User: The target is a bacterial MaoC-like domain-containing protein, and the binder is an 80-residue minibinder.

Target: MARTFQVGDTFTHVRQCDRLRPVYYAGASGDYNPIHIDPEVGKLAGFDGVILQGLCTLGWAVEAVAVFVGDPGLVRRVRVRFSRPVLPEDTVTFQGRVTAIADGRLSTEVTATNQRGEPVLRGAVVETSLG

Starting binder: GKLSFIFNMERADGKKVIAEPLEENEKAVRIRVTFDGKETIYDVLMLDGLSPEQRLFQAISFVILKFPGIKKLEVDIKPD

The two are predicted to dock like this:
């Protein structure tokens, strides 16, 4: 059953990076970059330990839109710029806003901020088909 | 209809990385990567028991590891 959407519709989605999520995500994704696994590498890169894979954070943003539209199979285009990394124990709030509905496509801008108010994604846009 | 994916990535230094998954089998996903005007084919070995989506994520994660500093990413999903 089709849902009706309007420009200006908003939604919120929250995810937390569990302490060991980067290790579990490495196993699931195959992204074994040492910066996600070895705290010493994270520290050499200037962080307070390991960081979460950017693709995991992007996946959460897409999930937020997929839940809102009701079908992940409708996703057609995803655009993002990675900003601050997500750290273990961070909580990320994704706020979506429908910015355009045209030509059978729904465009949603997604902001993603950590609990310190810092953006972890910038310019994130997810386009979905309306069917 | 099978969906196809093209990953358009840009590093912090402005150089583009384009990754296109081509085909897969039980052991690997084959990816064409274009960087600095050159194409390279990678066969990315897969962990056992991954779903098709997880296999694609593992393949793209390999590309991100090979080309560190990805700051921008755009994925276009095209119907067959």
């Amino acid at each position: 059953m089709a849902r009706t959407f309007q420009v200006g519709d908003t939604f919120t989605h929250v995810r937390q990076c569990d302490r060991l999520r980067p290790v579990y995500y490495a196993g699931a994704s195959g992204d074994y970059n040492p910066i996600h696994i070895d705290p010493e590498v994270g520290k050499l890169a200037g962080f307070d330990g390991v960081i979460l894979q950017g693709l995991c954070t992007l996946g959460w943003a897409v999930e937020a839109v997929a839940v809102f539209v009701g079908d992940p199979g409708l996703v057609r285009r995803v655009r993002v710029r990675f900003s601050r990394p997500v750290l273990p124990e961070d909580t990320v709030t994704f706020q979506g806003r429908v910015t355009a509905i045209a030509d059978g496509r729904l465009s949603t801008e997604v902001t993603a901020t950590n609990q310190r108010g810092e953006p972890v994604l910038r310019g994130a846009v997810v386009e979905t088909s309306l069917g | 209809g099978k969906l196809s994916f093209i990953f358009n990535m840009e590093r912090a230094d402005g150089k583009k990385v384009i990754a296109e998954p081509l085909e897969e089998n039980e052991k690997a996903v084959r990816i064409r990567v274009t960087f600095d005007g050159k194409e390279t084919i990678y066969d990315v070995l897969m962990l056992d028991g991954l779903s098709p989506e997880q296999r694609l994520f593992q393949a793209i994660s390999f590309v991100i590891l090979k080309f560190p500093g990805i700051k921008k990413l755009e994925v276009d999903i095209k119907p067959d």

What does the site look like?

Expert: The target offers a strand edge, R76 to F82, which pairs with binder strand 5 through backbone hydrogen bonds. Beside it, binder helix 1 lies against target S29, G30, D31, N33 and L55. Every structure and outcome here comes from prediction, and none has been measured.

User: What happens with the binder changes Q58N and I60T?

Expert: The pair is expected to hurt. In helix 1, Q58 makes a backbone hydrogen bond with target S29, and I60 grazes target L55. The variant, with shorter side chains at both spots, cannot be placed reliably, so the cause is unclear. The starting design remains the template, the best so far and the base for further changes.

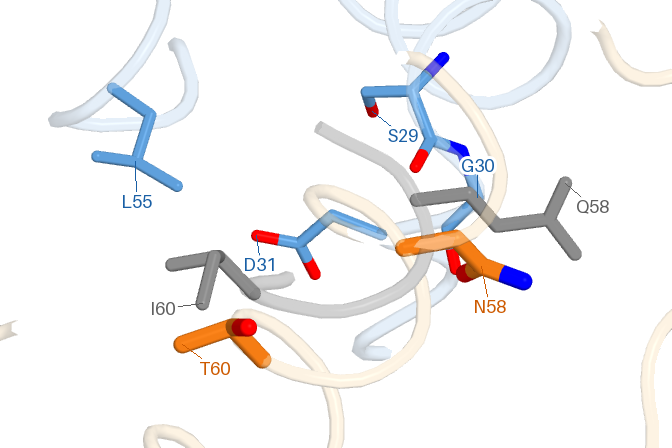
Binder changes Q58N and I60T, with old side chains in gray, new ones in orange and target S29, G30, D31 and L55 in blue. Throughout, dashed lines are the polar contacts of just the one model drawn; the discussion ignores those that don't recur across predictions.

User: How about S61L with I77D?

Expert: The calculation strongly disfavors them. Helix residue S61 rests against target D31, and strand residue I77 against target V75 and R76. The variant has no dependable binding geometry. Added bulk at 61 or charge at 77 could be responsible.

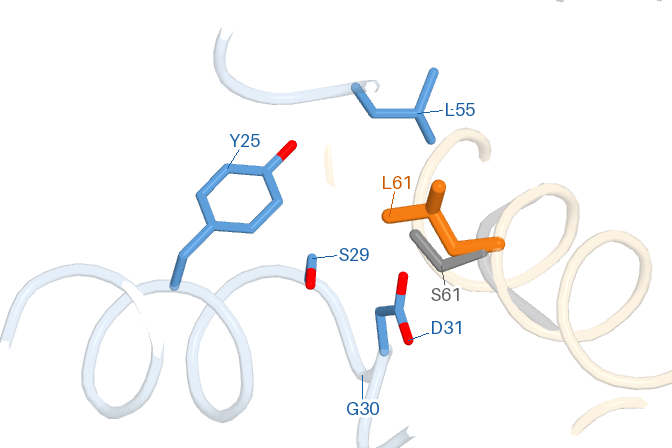
S61L near target S29, D31 and L55, with the variant laid onto the earlier design's pose.

User: And L65N?

Expert: It is predicted to boost binding, and becomes the template. On helix 1, leucine leans on target N33, whereas asparagine hydrogen-bonds to target D31, plausibly a useful way to meet this polar loop. Binder L73 also gains contact with target L58.

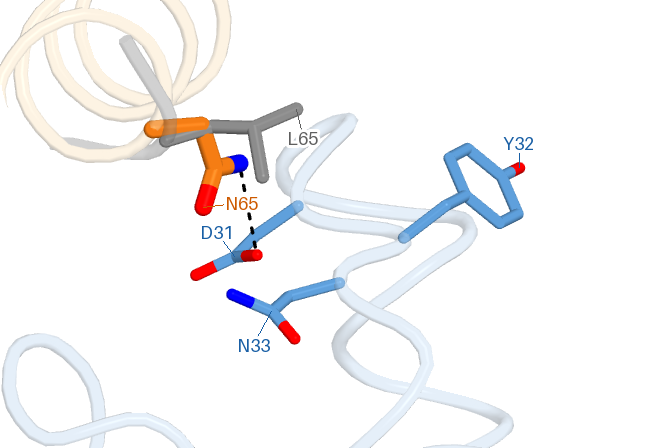
L65N beside target D31, Y32 and N33.

User: What do Q58H and I77Q do?

Expert: They are expected to hurt badly, so the template stands. A ring replaces the glutamine beside target S29 and G30, and a polar amide replaces the isoleucine against target V75 and R76. The variant's placement is too uncertain to show which matters.

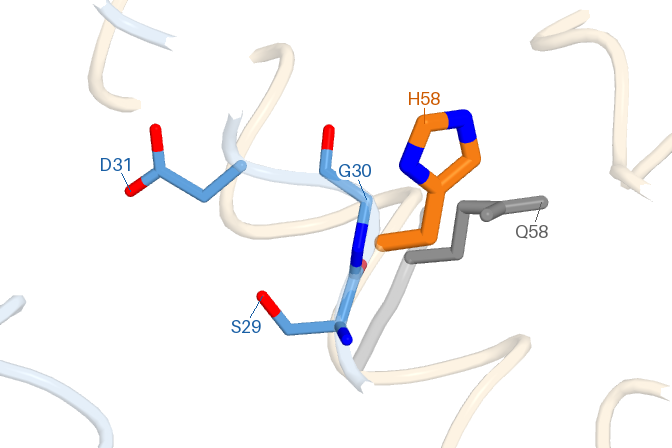
Q58H beside target S29, G30 and D31.

User: What about F7A with Q58R?

Expert: This variant is strongly favored by the calculation and is the new template. Where Q58 bonds through its backbone to target S29, R58 hydrogen-bonds to the backbone of target G27 and A28 while still touching S29. Arginine suits the exposed carbonyls at a helix end, which may explain the gain. F7A, in strand 1, has no lasting target contact before or after, but may contribute indirectly. Binder F57 gains target G59, while binder N65 loses its bond to target D31 and binder L73 leaves target L58.

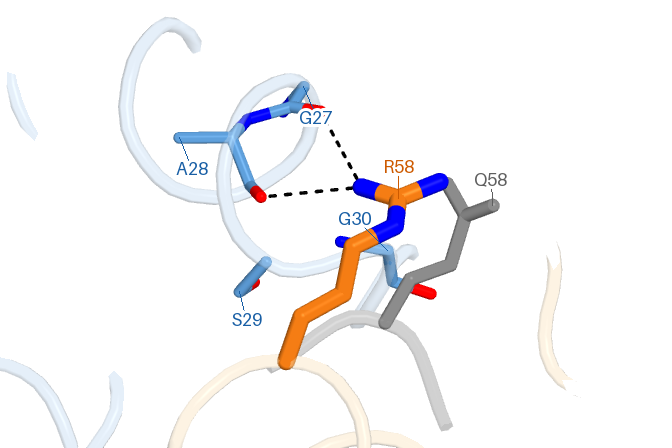
Q58R with target G27, A28, S29 and G30.

User: How do F57M and L73W fare?

Expert: Predicted binding diminishes sharply, and neither is kept. The F57 ring on helix 1 spans target L55, L58 and G59, but methionine retains only L55. On strand 5, W73 still touches target F82 but lacks leucine's backbone bond to target V80. Thinner packing and disturbed strand pairing may both count.

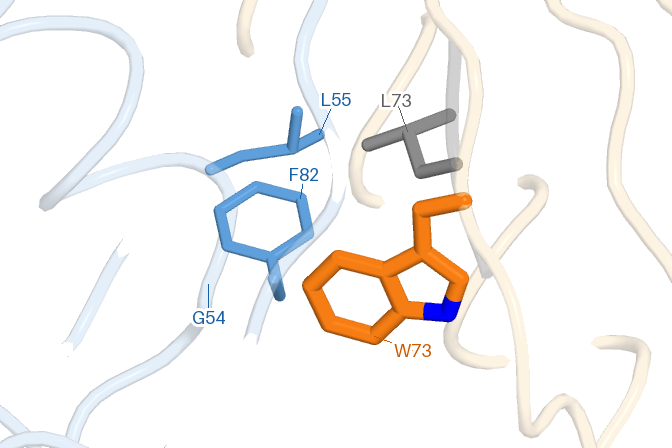
L73W near target G54, L55 and F82, with the old binder laid onto the new pose.

User: Suppose E53L, I64F and N65L come together?

Expert: Together these helix changes are expected to help, and all enter the template. F64 keeps isoleucine's contact with target L55 and also reaches target F82, perhaps covering more nonpolar surface. E53 skims target P72 and G73, while L53 skims V62, P72 and V75. Restored L65 meets target N33, replacing an asparagine that is by now only loosely engaged. Binder L47 gains target A28, although binder S61 loses a bond to target S29. No single change can claim the credit.

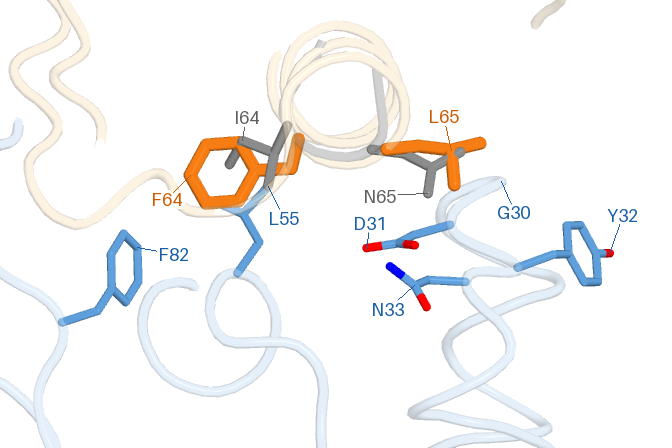
N65L and I64F with target D31, N33, L55 and F82.

User: What of P21K and E74D?

Expert: The calculation favors the pair, which carries forward. On strand 5, the shorter D74 preserves the salt bridge to target R77 and the contact with target R79. Position 21, in strand 2, has no stable target contact either way. Binder S61 gains hydrogen bonds to target S29, which may help, though the local contacts do not explain the gain.

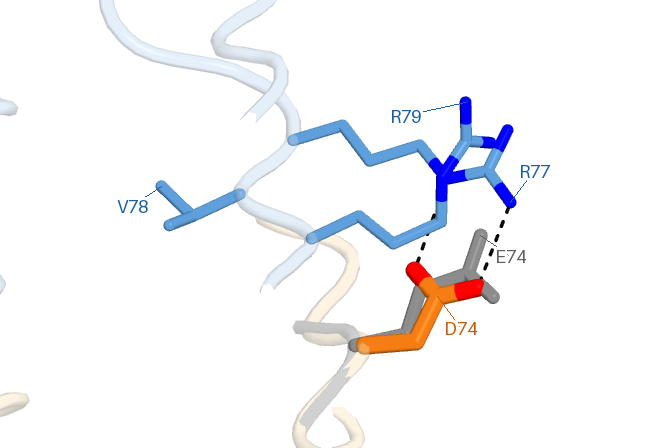
E74D alongside target R77, V78 and R79.

User: And I70V with I77E?

Expert: These are predicted to diminish binding, leaving the template as it is. Either residue at strand position 70 only brushes target F82, and E77 keeps isoleucine's backbone pairing with target R76. However, binder D76 loses its salt bridge to target R77 and binder P79 leaves target R76, suggesting a loosened strand end.

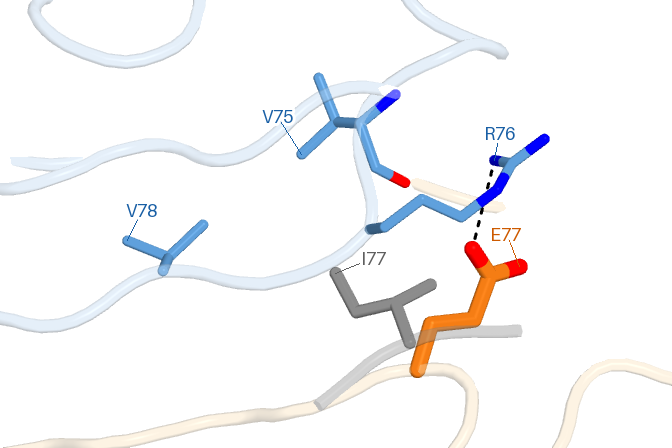
I77E beside target V75, R76 and V78.

User: What does S61I do alone?

Expert: It is expected to hurt, so serine stays. Isoleucine touches target S29, D31 and L55 but gives up serine's hydrogen bonds to S29. Binder F57 also loses target L55 and G59, and binder R58 its bond to target G27, as though the bulk nudges the helix out of position.

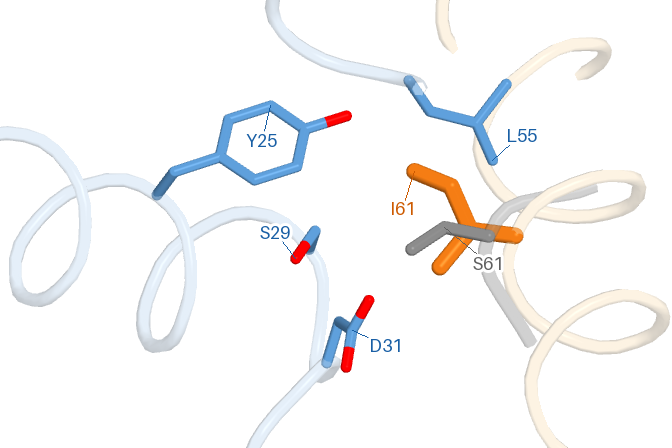
S61I among target Y25, S29, D31 and L55.

User: How about L65Q, L73Y and I77E?

Expert: The set is heavily disfavored by the calculation and is dropped. Q65 trades target N33 for D31 and a bond to the Y32 backbone. Y73 adds contact with target L55, L58, V78 and V80, and E77 stays paired with target R76. Yet binder F57 loses target L55, and binder V75 its packing against target V78. The new contacts may come at the expense of better ones.

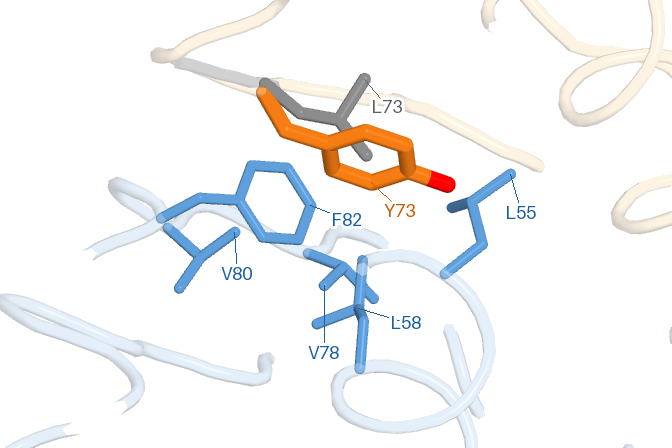
L73Y among target L55, L58, V78, V80 and F82.

User: What follows from F57L, F64Y and I77W?

Expert: Binding is predicted to diminish greatly, so the template holds. Leucine makes only glancing contact where F57 covers target L55, L58, G59 and V62, and binder S61 loses its bonds to target S29. Y64 keeps phenylalanine's partners. W77 extends beyond target R76 to span target V75 through V78, apparently without making up for the losses.

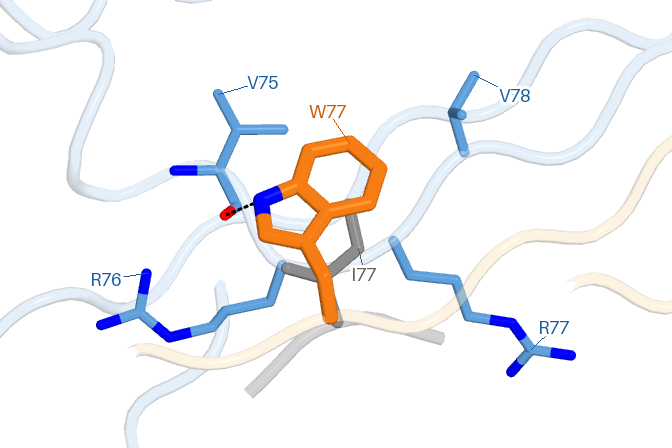
I77W alongside target V75, R76, R77 and V78.

User: And K71G, L73D and V75Q?

Expert: They are expected to hurt severely and are not adopted. In the template, these positions pair with the backbone of target F82, V80 and V78, respectively. No trustworthy arrangement emerges for the variant. Glycine may weaken the strand, while aspartate and glutamine would bring polar groups to a nonpolar surface.

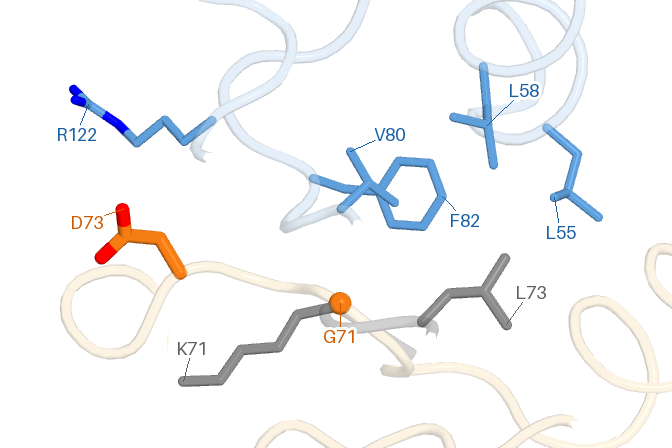
L73D and K71G near target L58, V80 and F82, with the variant laid onto the earlier design's pose.

User: What about R58M with I60V?

Expert: The calculation disfavors this variant, and the template is unchanged. Methionine cannot reproduce arginine's bonds to the backbone of target G27 and A28, and only grazes A28 and S29. V60 still meets target L55, as isoleucine does. The lost bonds are the likelier cause, though neither change is isolated.

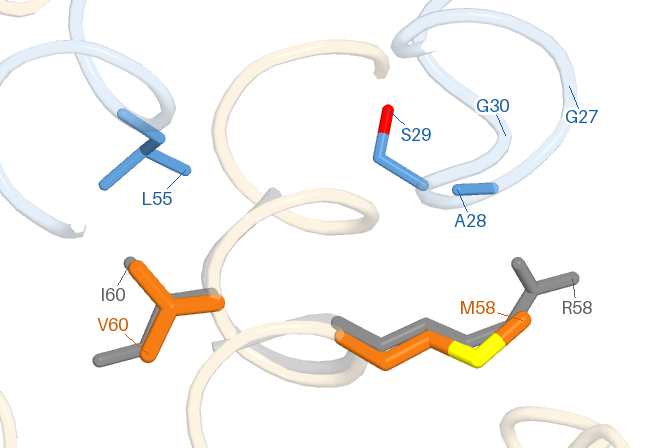
R58M and I60V with target G27, A28, S29 and L55.

User: How do L53V, I70L and K78L compare?

Expert: They are expected to hurt and are left out. All sit at the fringe: V53 keeps only a light touch on target P72, L70 still skims target F82, and L78 loses lysine's faint contact with target R76. The cost may be indirect, since binder F57 loses target G59 and binder S61 its bonds to target S29.

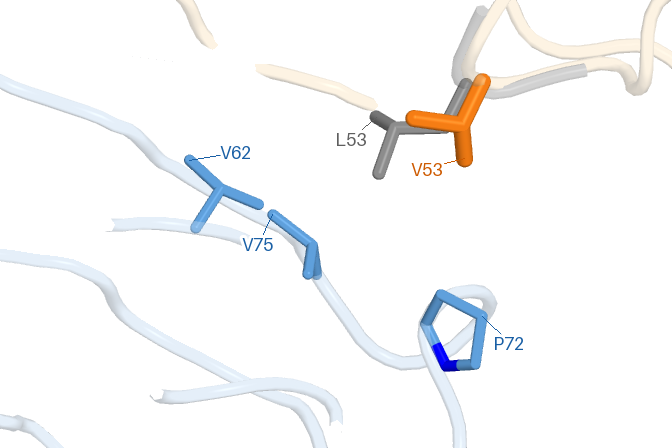
L53V near target V62, P72 and V75.

User: What happens with S61R and P79Y?

Expert: Predicted binding diminishes, so neither carries forward. At the strand's end, Y79 adds target G73 to proline's contact with target R76. R61 lies against target S29 and L55 without serine's hydrogen bonds, and binder F57 loses target L55 and G59. This again suggests limited room at 61.

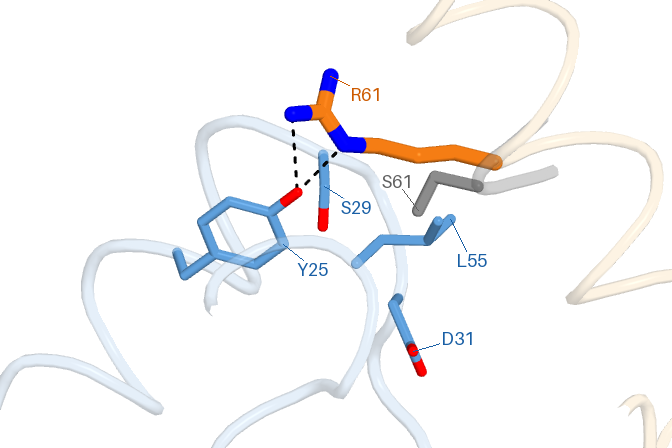
S61R among target Y25, S29, D31 and L55.

User: And L65V with L73F?

Expert: The calculation is essentially indifferent, and the template stays. V65 touches target D31 instead of N33. F73 keeps the backbone bond to target V80 and adds packing against target L58, V78 and V80, while binder S61 loses a bond to target S29. Gains and losses may cancel.

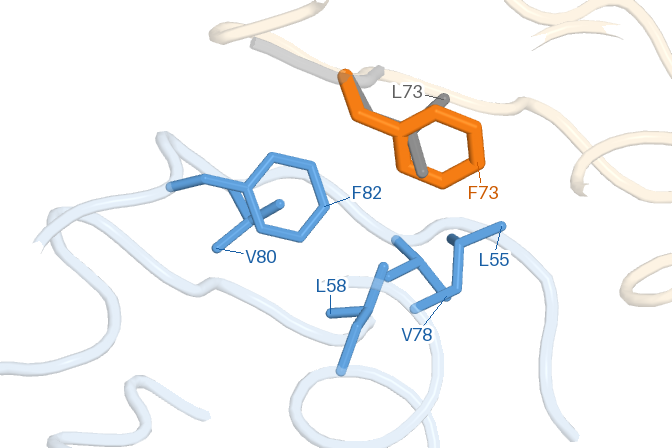
L73F among target L55, L58, V78, V80 and F82.

User: What does D76S do?

Expert: It is expected to make little difference, and the template keeps aspartate. Serine gives up the salt bridge to target R77 and only brushes target R76 and R77. That bridge seems dispensable, perhaps because binder D74 also pairs with the same arginine.

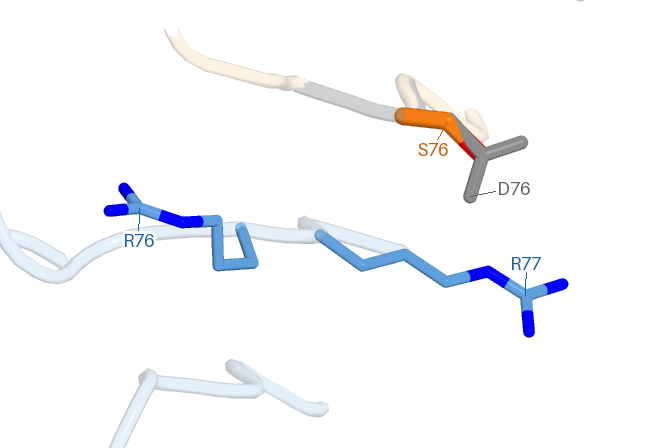
D76S beside target R76 and R77.

User: Which design is best overall?

Expert: It is the template carrying F7A, P21K, E53L, Q58R, I64F and E74D, with leucine restored at 65. The calculation strongly favors it over the start.

Final binder: GKLSFIANMERADGKKVIAEKLEENEKAVRIRVTFDGKETIYDVLMLDGLSPLQRLFRAISFVFLKFPGIKKLDVDIKPD

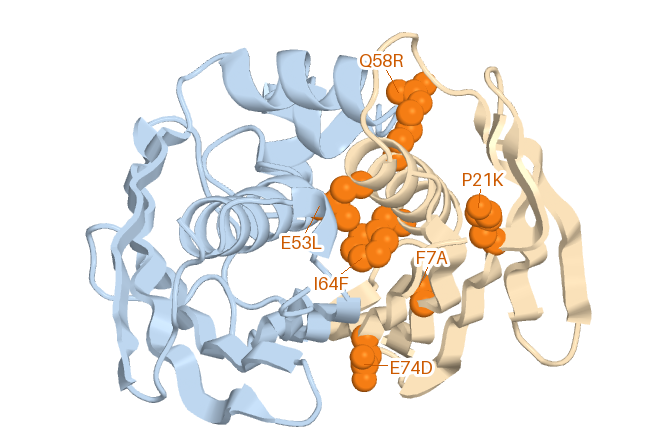
The whole final complex, with the target in pale blue, the binder in pale orange and side chains that differ from the start as orange spheres.

User: So what does this target want from a binder?

Expert: The predictions favor a paired strand beside a closely seated helix. Binder positions 71, 73, 75 and 77 hydrogen-bond to the target's strand backbone, with leucine or possibly phenylalanine at 73, valine at 75 and isoleucine at 77. An acidic residue at 74 meets target R77, while the charge at binder 76 appears optional.

On the binder helix, they favor phenylalanine at 57 and 64 over the nonpolar patch around target L55, arginine at 58 for the backbone of target G27 and A28, and a small hydrogen-bonding serine at 61 against target S29. Position 65 accepts more than one chemistry.

The calculation disfavors variants with bulk at 61, no ring at 57, tryptophan or tyrosine at 73, or polar side chains at 73, 75 or 77. Most of these preferences are inferred from combined changes, and extra contacts alone do not ensure better predicted binding.